# Designing a nanobody against an EB domain-containing protein

The target is an EB domain-containing protein from Macrostomum lignano, possibly just one domain of it: SHVPATNTNNGPCLSCSHGWGRCFGRAICCHPHGGCRVGFGPDTAACRRLPAKVLGCGRVATACLGGKGRCASRGICCTADSCETTNGCKDVKFEVKR

The starting nanobody, numbered sequentially along its chain: QVQLQESGGGLVQPGGSLRLSCAASGSINSNIVAGWYRQAPGKQREPVAISVTEDDTEYAEPVKGRFTISRDNAQNKVYLQMNSLKPEDTAVYYCWLYDADLDAVSWGQGTQVTVSS

Modelled complex:
Amino acid sequence: SHVPATNTNNGPCLSCSHGWGRCFGRAICCHPHGGCRVGFGPDTAACRRLPAKVLGCGRVATACLGGKGRCASRGICCTADSCETTNGCKDVKFEVKR
Amino acid sequence: QVQLQESGGGLVQPGGSLRLSCAASGSINSNIVAGWYRQAPGKQREPVAISVTEDDTEYAEPVKGRFTISRDNAQNKVYLQMNSLKPEDTAVYYCWLYDADLDAVSWGQGTQVTVSS
């Protein structure tokens, strides 16, 4: 496995869906403008290397739902376990800072 | 690209069992995430089971306690043991593999499972 042994704090920001998106939870793969793919299937398989309840790329994303979630895509706010539509999250970026 | 072939589907009475196999043309190892989807007529494809490792598995709620995913790395196969089958389990079952080293997904062609009384 190439997953680092130290992905414990909010987890690393992993790529998913062939580089299309970034992981926002073990079962959540999102693109800033392309929406989110949710569930335990091939589109989110790369994200299954994250620990449970870890936000992954959500650590650097704008907070939403009163701080309970992170902007994962335009108009979409995700917790580590689920996503919902929102009127916010209009300018989404979630590239990992060094 | 790894090719996948499912087998083991068929017609079975409610309460019966089937074991699906998914044969892979390449090696299955610890960097491979494996899973099963199913699609019933007129419905969207839905997840059934996933194996992240031999010891890290997850199941869709309707199949918990009845289905077991497993793998045989020596034979390059993934299995789905389906017990206590119900008519609601009738669907085409697809295996898939995700190779983390290649960041690549492969799908099988599907095998029909029909549960009818």
């Amino acid at each position: 496995s190439h997953v680092p042994a130290t992905n414990t704090n909010n987890g690393p920001c992993l790529s998913c869906s062939h580089g299309w998106g970034r992981c926002f939870g073990r079962a959540i793969c999102c693109h800033p403008h392309g929406g989110c793919r949710v569930g335990f299937g091939p589109d989110t398989a790369a994200c299954r290397r994250l620990p449970a309840k870890v936000l992954g790329c959500g650590r650097v994303a704008t907070a939403c739902l009163g701080g309970k979630g992170r902007c994962a895509s335009r108009g979409i706010c995700c917790t580590a376990d689920s996503c919902e539509t929102t009127n916010g999250c209009k300018d989404v970026k979630f590239e990992v800072k060094r | 690209q790894v090719q996948l072939q499912e087998s083991g589907g068929g017609l079975v009475q409610p309460g019966g069992s089937l074991r699906l196999s998914c044969a892979a043309s390449g090696s299955i190892n610890s960097n491979i995430v494996a899973g099963w989807y199913r699609q019933a007529p007129g419905k969207q494809r839905e997840p059934v089971a996933i194996s992240v490792t031999e010891d890290d598995t997850e199941y869709a709620e309707p199949v918990k306690g009845r289905f077991t995913i497993s793998r045989d790395n020596a034979q390059n196969k993934v299995y789905l043991q389906m017990n206590s089958l119900k008519p609601e389990d009738t669907a085409v079952y697809y295996c898939w593999l995700y190779d983390a080293d290649l960041d690549a997904v492969s799908w099988g062609q599907g095998t029909q499972v029909t549960v009818s009384s």

All structures and binding outcomes here are predictions, with no experimental measurements behind them.

## Around CDR2

What does E58W do to the starting design? It scores below the start and is dropped. The model cannot place the nanobody reliably with either glutamate or tryptophan at this CDR2 position, so no contacts explain the difference.

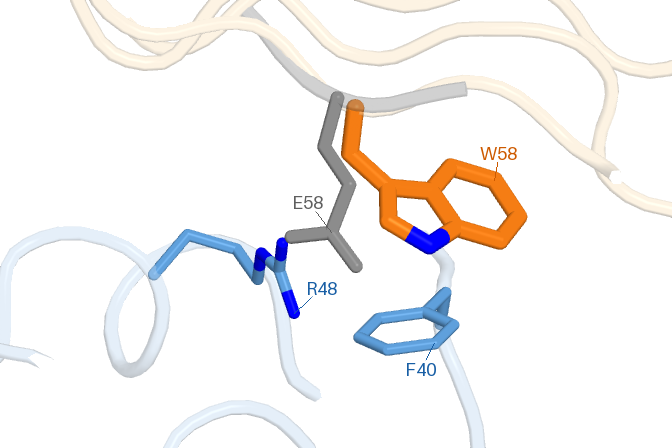
E58W near target Phe40 and Arg48, with the old side chain gray, the new one orange and the target's residues blue. Only one of the repeated predictions is pictured each time, with dashes for its possible hydrogen bonds; the text counts only contacts that most of the models share.

How about I50K, also in CDR2? This variant is less likely to bind, by the model, and the start stays. Swapping a hydrophobic isoleucine for a positive lysine leaves the binding mode unresolved.

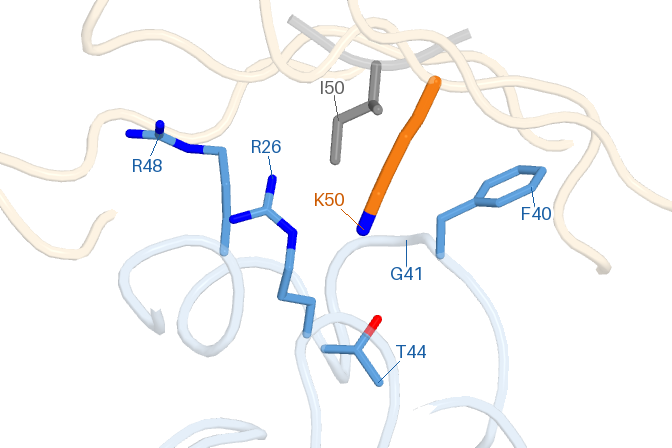
I50K with target Arg26, Phe40, Gly41, Thr44 and Arg48.

What if I32V/V105A shortens one side chain in CDR1 and another in CDR3? The pair scores below the start and is set aside. There is still no dependable placement, and the effects of the two mutations cannot be separated.

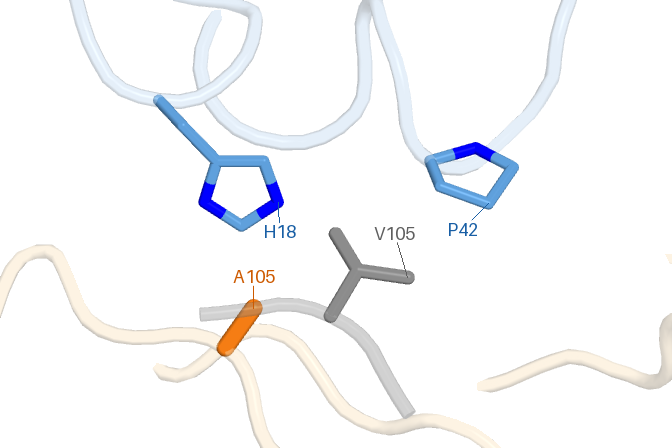
V105A beside target His18 and Pro42.

What happens with I50E? It is expected to enhance affinity greatly, and it becomes the current lead. The nanobody now settles into a defined position. Its Glu50 rests against target Phe40, hydrogen-bonds to the backbone of Gly41 and forms a salt bridge with Arg48.

Isoleucine's side chain can make neither polar interaction, and lysine has the wrong charge to pair with arginine. Glutamate seems to suit the site because its carbon stem can lie against a ring while its carboxylate reaches two polar partners.

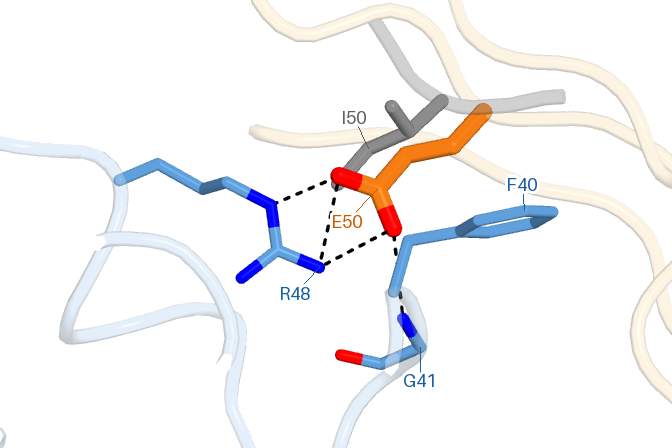
I50E with target Phe40, Gly41 and Arg48.

How does the new lead respond to E50Y/D56N? The pair is predicted to be very damaging and is discarded. It removes two CDR2 acids: Glu50, which paired with target Arg48, and Asp56, which paired with target Arg26. The model no longer finds a convincing complex, though this step cannot say which loss matters more.

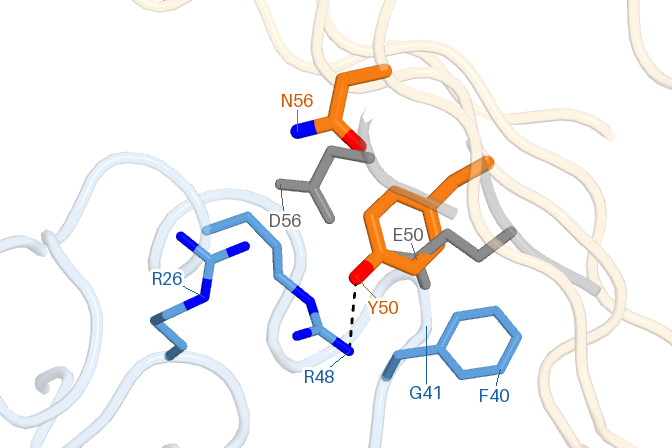
E50Y/D56N with target Arg26, Phe40, Gly41 and Arg48.

## The base and loop of CDR3

Can phenylalanine stand in for tryptophan in W96F? The variant scores far below the current lead, so Trp96 stays. At the base of CDR3, this tryptophan covers target Gly41, Pro42 and Ala45. With phenylalanine, the whole placement becomes uncertain. Those small target residues offer a shallow surface that probably needs the breadth of a double ring.

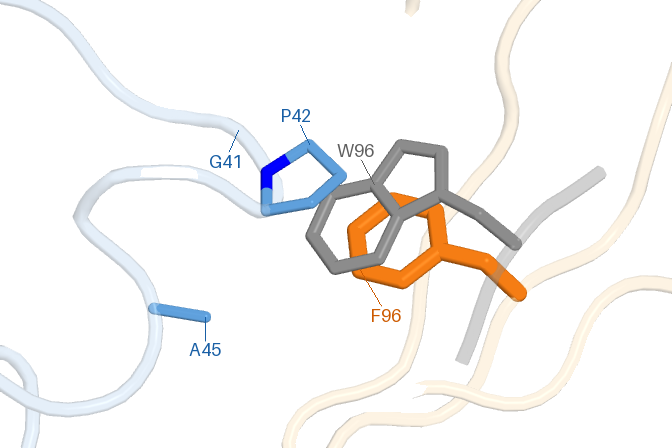
W96F with target Gly41, Pro42 and Ala45.

And W96L? It is also much less likely to bind, by the model, and is dropped. Leucine is hydrophobic but smaller and not flat, and again no reliable complex forms. Together, the two substitutions suggest that hydrophobicity alone cannot replace tryptophan's size and shape.

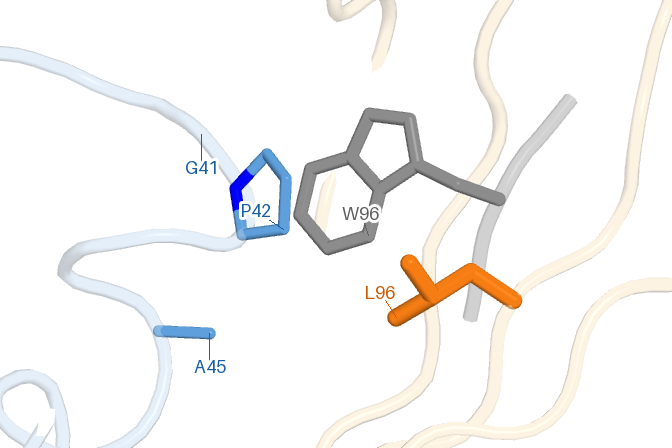
W96L with target Gly41, Pro42 and Ala45.

What does reversing a CDR3 charge with D103R do? It is expected to reduce affinity, and the lead is unchanged. The binder's Asp103 makes a backbone hydrogen bond to target His18, whereas arginine only grazes that residue. Arginine has the same backbone atoms, so its long, positive side chain may be shifting the loop out of position.

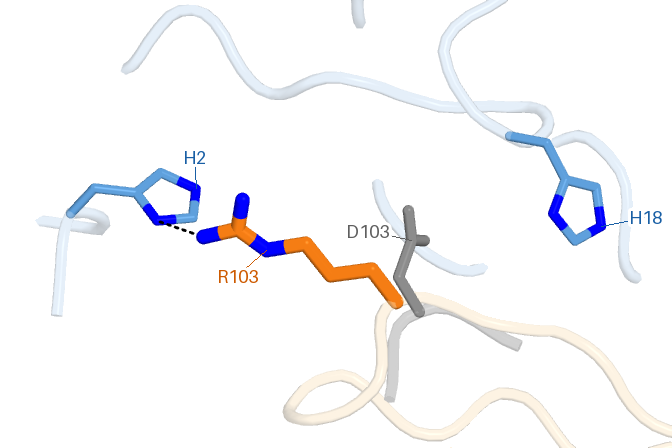
D103R with target His2 and His18.

## Back to CDR2

What does E50Y do on its own? It scores far below the current lead and is rejected. Tyrosine could in principle lie against target Phe40 and form a hydrogen bond, but it cannot replace the salt bridge to Arg48, and the defined binding mode disappears. This mutation is therefore enough to account for a large drop like that of E50Y/D56N.

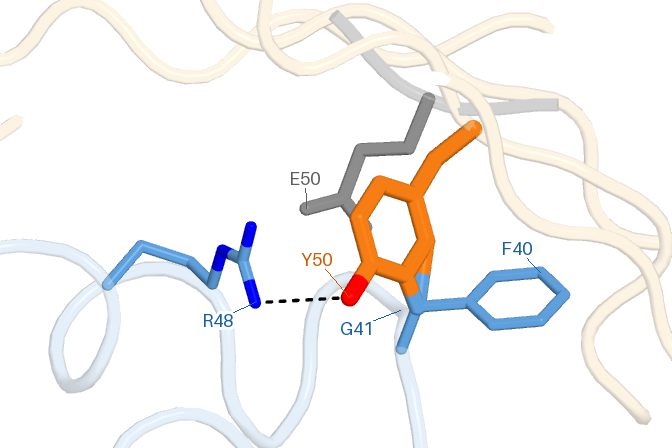
E50Y with target Phe40, Gly41 and Arg48.

How does E58W fare with Glu50 in place? It is predicted to be advantageous and joins the current lead. Both the old glutamate and the new tryptophan lie against target Phe40, but a broad aromatic ring is probably the better partner for that exposed phenyl group. The gain comes even though the binder's framework Pro47 loses its own contact with Phe40.

The same mutation scored below the starting design. Apparently it pays only once the nanobody has a settled position on the target.

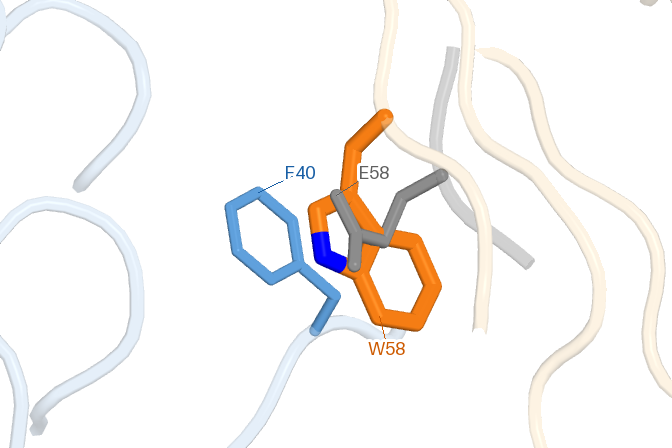
E58W beside target Phe40.

Does one more carbon matter in V52I? The mutation is predicted to be tolerated, scoring about level with the lead, and is not kept at this step. Valine and isoleucine both lean on target Arg48, so the larger side chain brings no new partner.

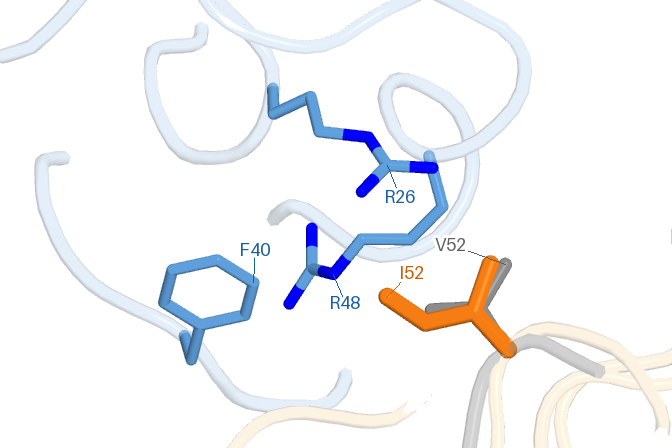
V52I with target Arg26, Phe40 and Arg48.

## Across CDR2 and CDR3

What comes of D56N/D103Y? The pair is expected to reduce affinity sharply and is dropped. In CDR2, neutral Asn56 only brushes target Arg26, where aspartate made a salt bridge. In CDR3, Tyr103 loses the backbone hydrogen bond to His18 and finds no lasting contact. Either loss could be responsible, or both.

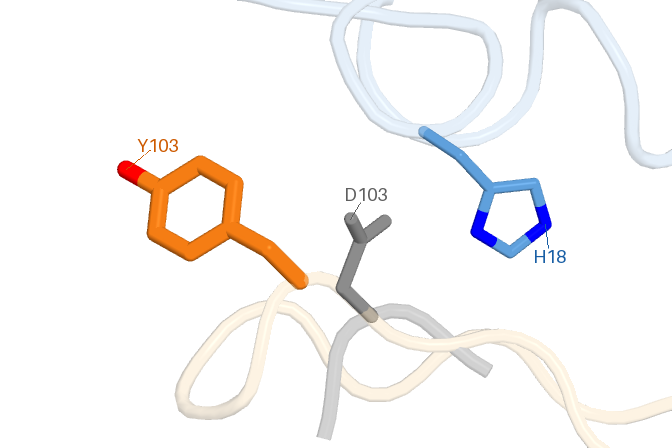
D103Y beside target His18.

What about D101I in CDR3? It scores about the same as the current lead and is not carried forward. Neither aspartate nor isoleucine holds a steady contact with the target, which may be why such a large change in chemistry matters so little.

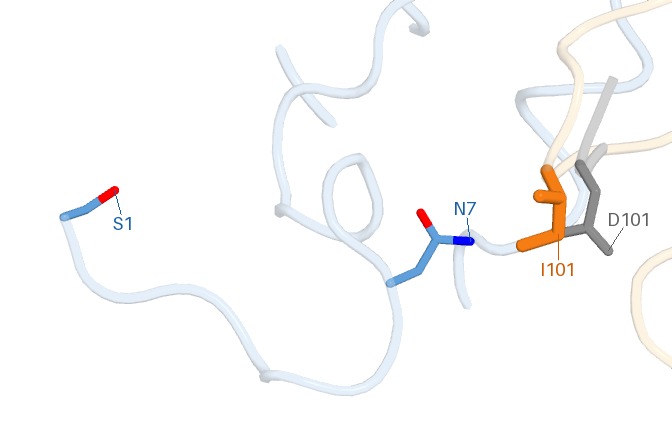
D101I with target Ser1 and Asn7.

What happens when V52I/A100F enlarges a side chain in each loop? The variant is more likely to bind, by the model, and both mutations enter the current lead. Ile52 lies against target Arg48, as valine did. Ala100 had no stable contact, but Phe100 reaches Ala46, Arg48 and Arg49 in a helical part of the target, where arginine's long stem and flat tip can suit an aromatic ring.

Elsewhere, the binder's Asn31 gains a hydrogen bond to Arg49, and its Pro47 returns to Phe40. Since V52I alone made little difference, A100F is the likely source of the gain.

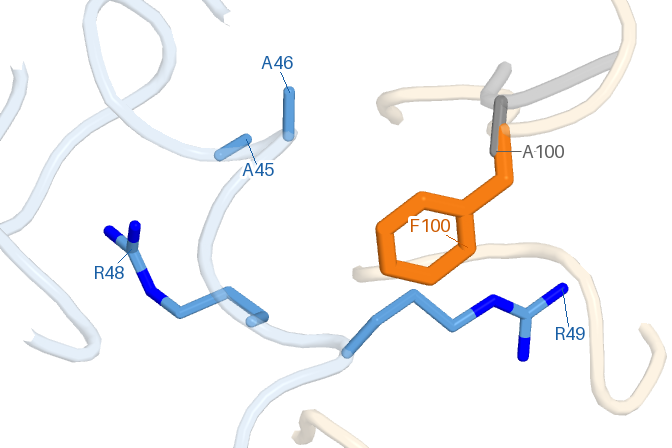
A100F with target Ala45, Ala46, Arg48 and Arg49.

How does F100M/D103L compare? It scores far below the new lead and is discarded. Met100 touches the same target residues as phenylalanine, and Leu103 still hydrogen-bonds to His18, through its backbone. The contacts do not explain so large a drop, and it cannot be assigned to either mutation.

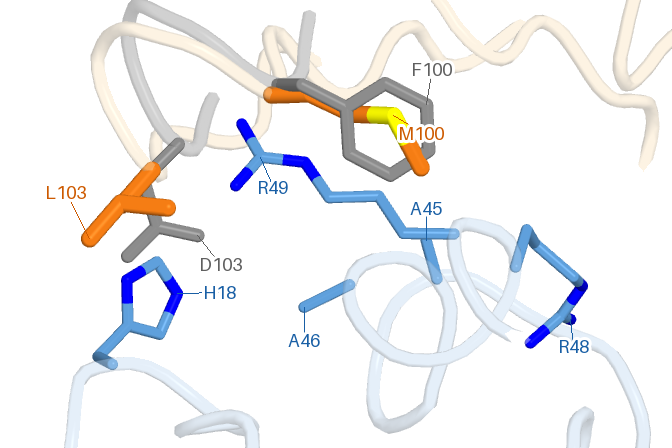
F100M/D103L with target His18, Ala45, Ala46, Arg48 and Arg49.

What does CDR2 make of E50R/I52F? The pair is predicted to be severely damaging and is not kept. The model can no longer position the nanobody with confidence. Arg50 puts a positive charge where glutamate paired with target Arg48, while Phe52 adds bulk where isoleucine lay against that same arginine. Repulsion would fit the earlier results at position 50, but crowding may contribute too.

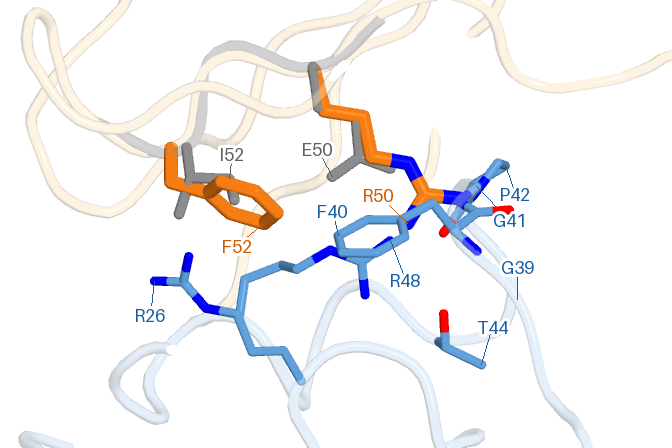
E50R/I52F laid onto the earlier design's pose, with target residues including Arg26, Phe40, Gly41 and Arg48.

## Along CDR3

What is the effect of D103R/V105I? It is less likely to bind, by the model, so the lead stands. Arg103 loses the hydrogen bond to target His18. Ile105 keeps valine's contact with Pro42, while the binder's framework Tyr37 comes away from Gly41. D103R alone also scored below an earlier lead, making it a plausible cause, though V105I is never tested separately.

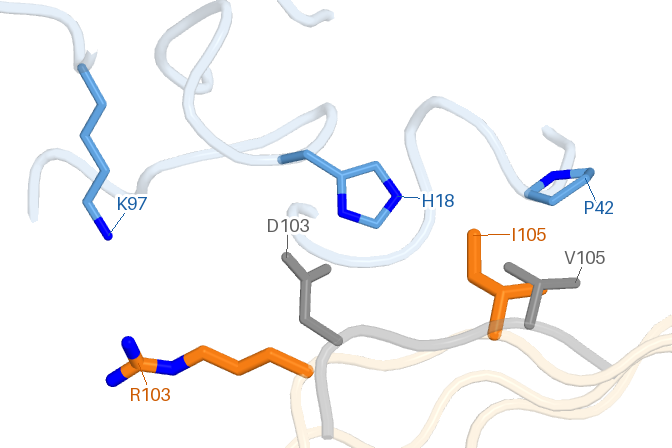
D103R/V105I with target His18, Pro42 and Lys97.

What if F100G removes that side chain entirely? It is expected to reduce affinity, and Phe100 stays. Glycine loses the contacts with target Ala46, Arg48 and Arg49. Two other hydrogen bonds also go, from binder Asn31 to Arg49 and from binder Asp103 to His18. The ring may therefore help hold its surroundings in place, although glycine's flexibility could also loosen the loop.

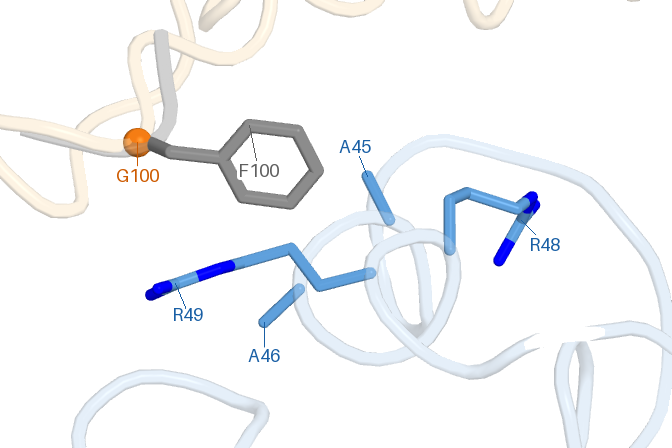
F100G with target Ala45, Ala46, Arg48 and Arg49.

What does moving an acid along the loop with F100D/D103N do? The variant scores far below the current lead and is dropped. Asp100 touches target Arg49 and forms a salt bridge with it, but gives up Ala46 and Arg48. The binder's Asn31 loses its hydrogen bond to Arg49, and Asn103 makes only a glancing contact with His18. The new charge pair does not appear to repay these combined losses.

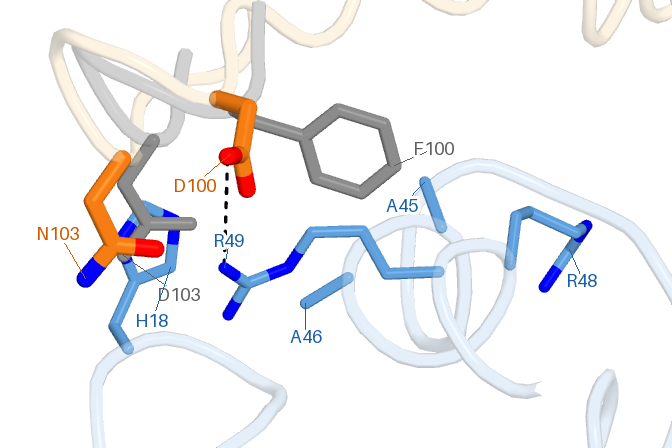
F100D/D103N with target His18, Ala45, Ala46, Arg48 and Arg49.

## What this target wants

The best design carries I50E, V52I, E58W and A100F. It scores far above the start and has a confidently predicted interface.

Its sequence is: QVQLQESGGGLVQPGGSLRLSCAASGSINSNIVAGWYRQAPGKQREPVAESITEDDTWYAEPVKGRFTISRDNAQNKVYLQMNSLKPEDTAVYYCWLYDFDLDAVSWGQGTQVTVSS

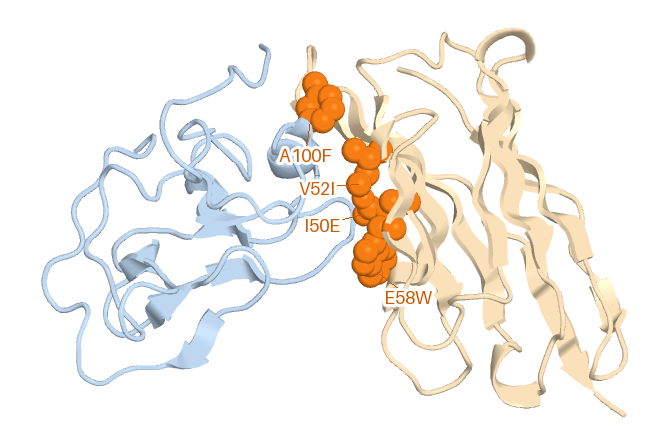
The whole final complex, with the target pale blue, the binder pale orange and the side chains that differ from the start as orange spheres.

Above all, the predictions favor glutamate at binder position 50, where it meets target Phe40, the Gly41 backbone and Arg48. They also favor keeping Asp56 opposite Arg26 and Asp103 beside His18, though Asp56 is only ever changed alongside another residue.

Around these polar contacts, the model prefers large aromatic side chains: Trp96 over Gly41, Pro42 and Ala45, Trp58 against Phe40, and Phe100 across Ala46, Arg48 and Arg49. Either valine or isoleucine serves at binder position 52, and position 101 tolerates isoleucine in place of aspartate.

Other binder residues complete the modelled interface without being tested individually. Asn31 and Val33 meet the target's Arg49 and Arg48, respectively. Tyr37, Val105 and Trp107 gather around Pro42, Pro47 touches Phe40, and Tyr98 covers Ala45 and Ala46.

The predictions argue against positive charge at binder positions 50 and 103, tyrosine at 50, a smaller side chain at 96 and giving up the ring at 100. They favor establishing the charge pair with Arg48 first, then adding aromatic packing around it.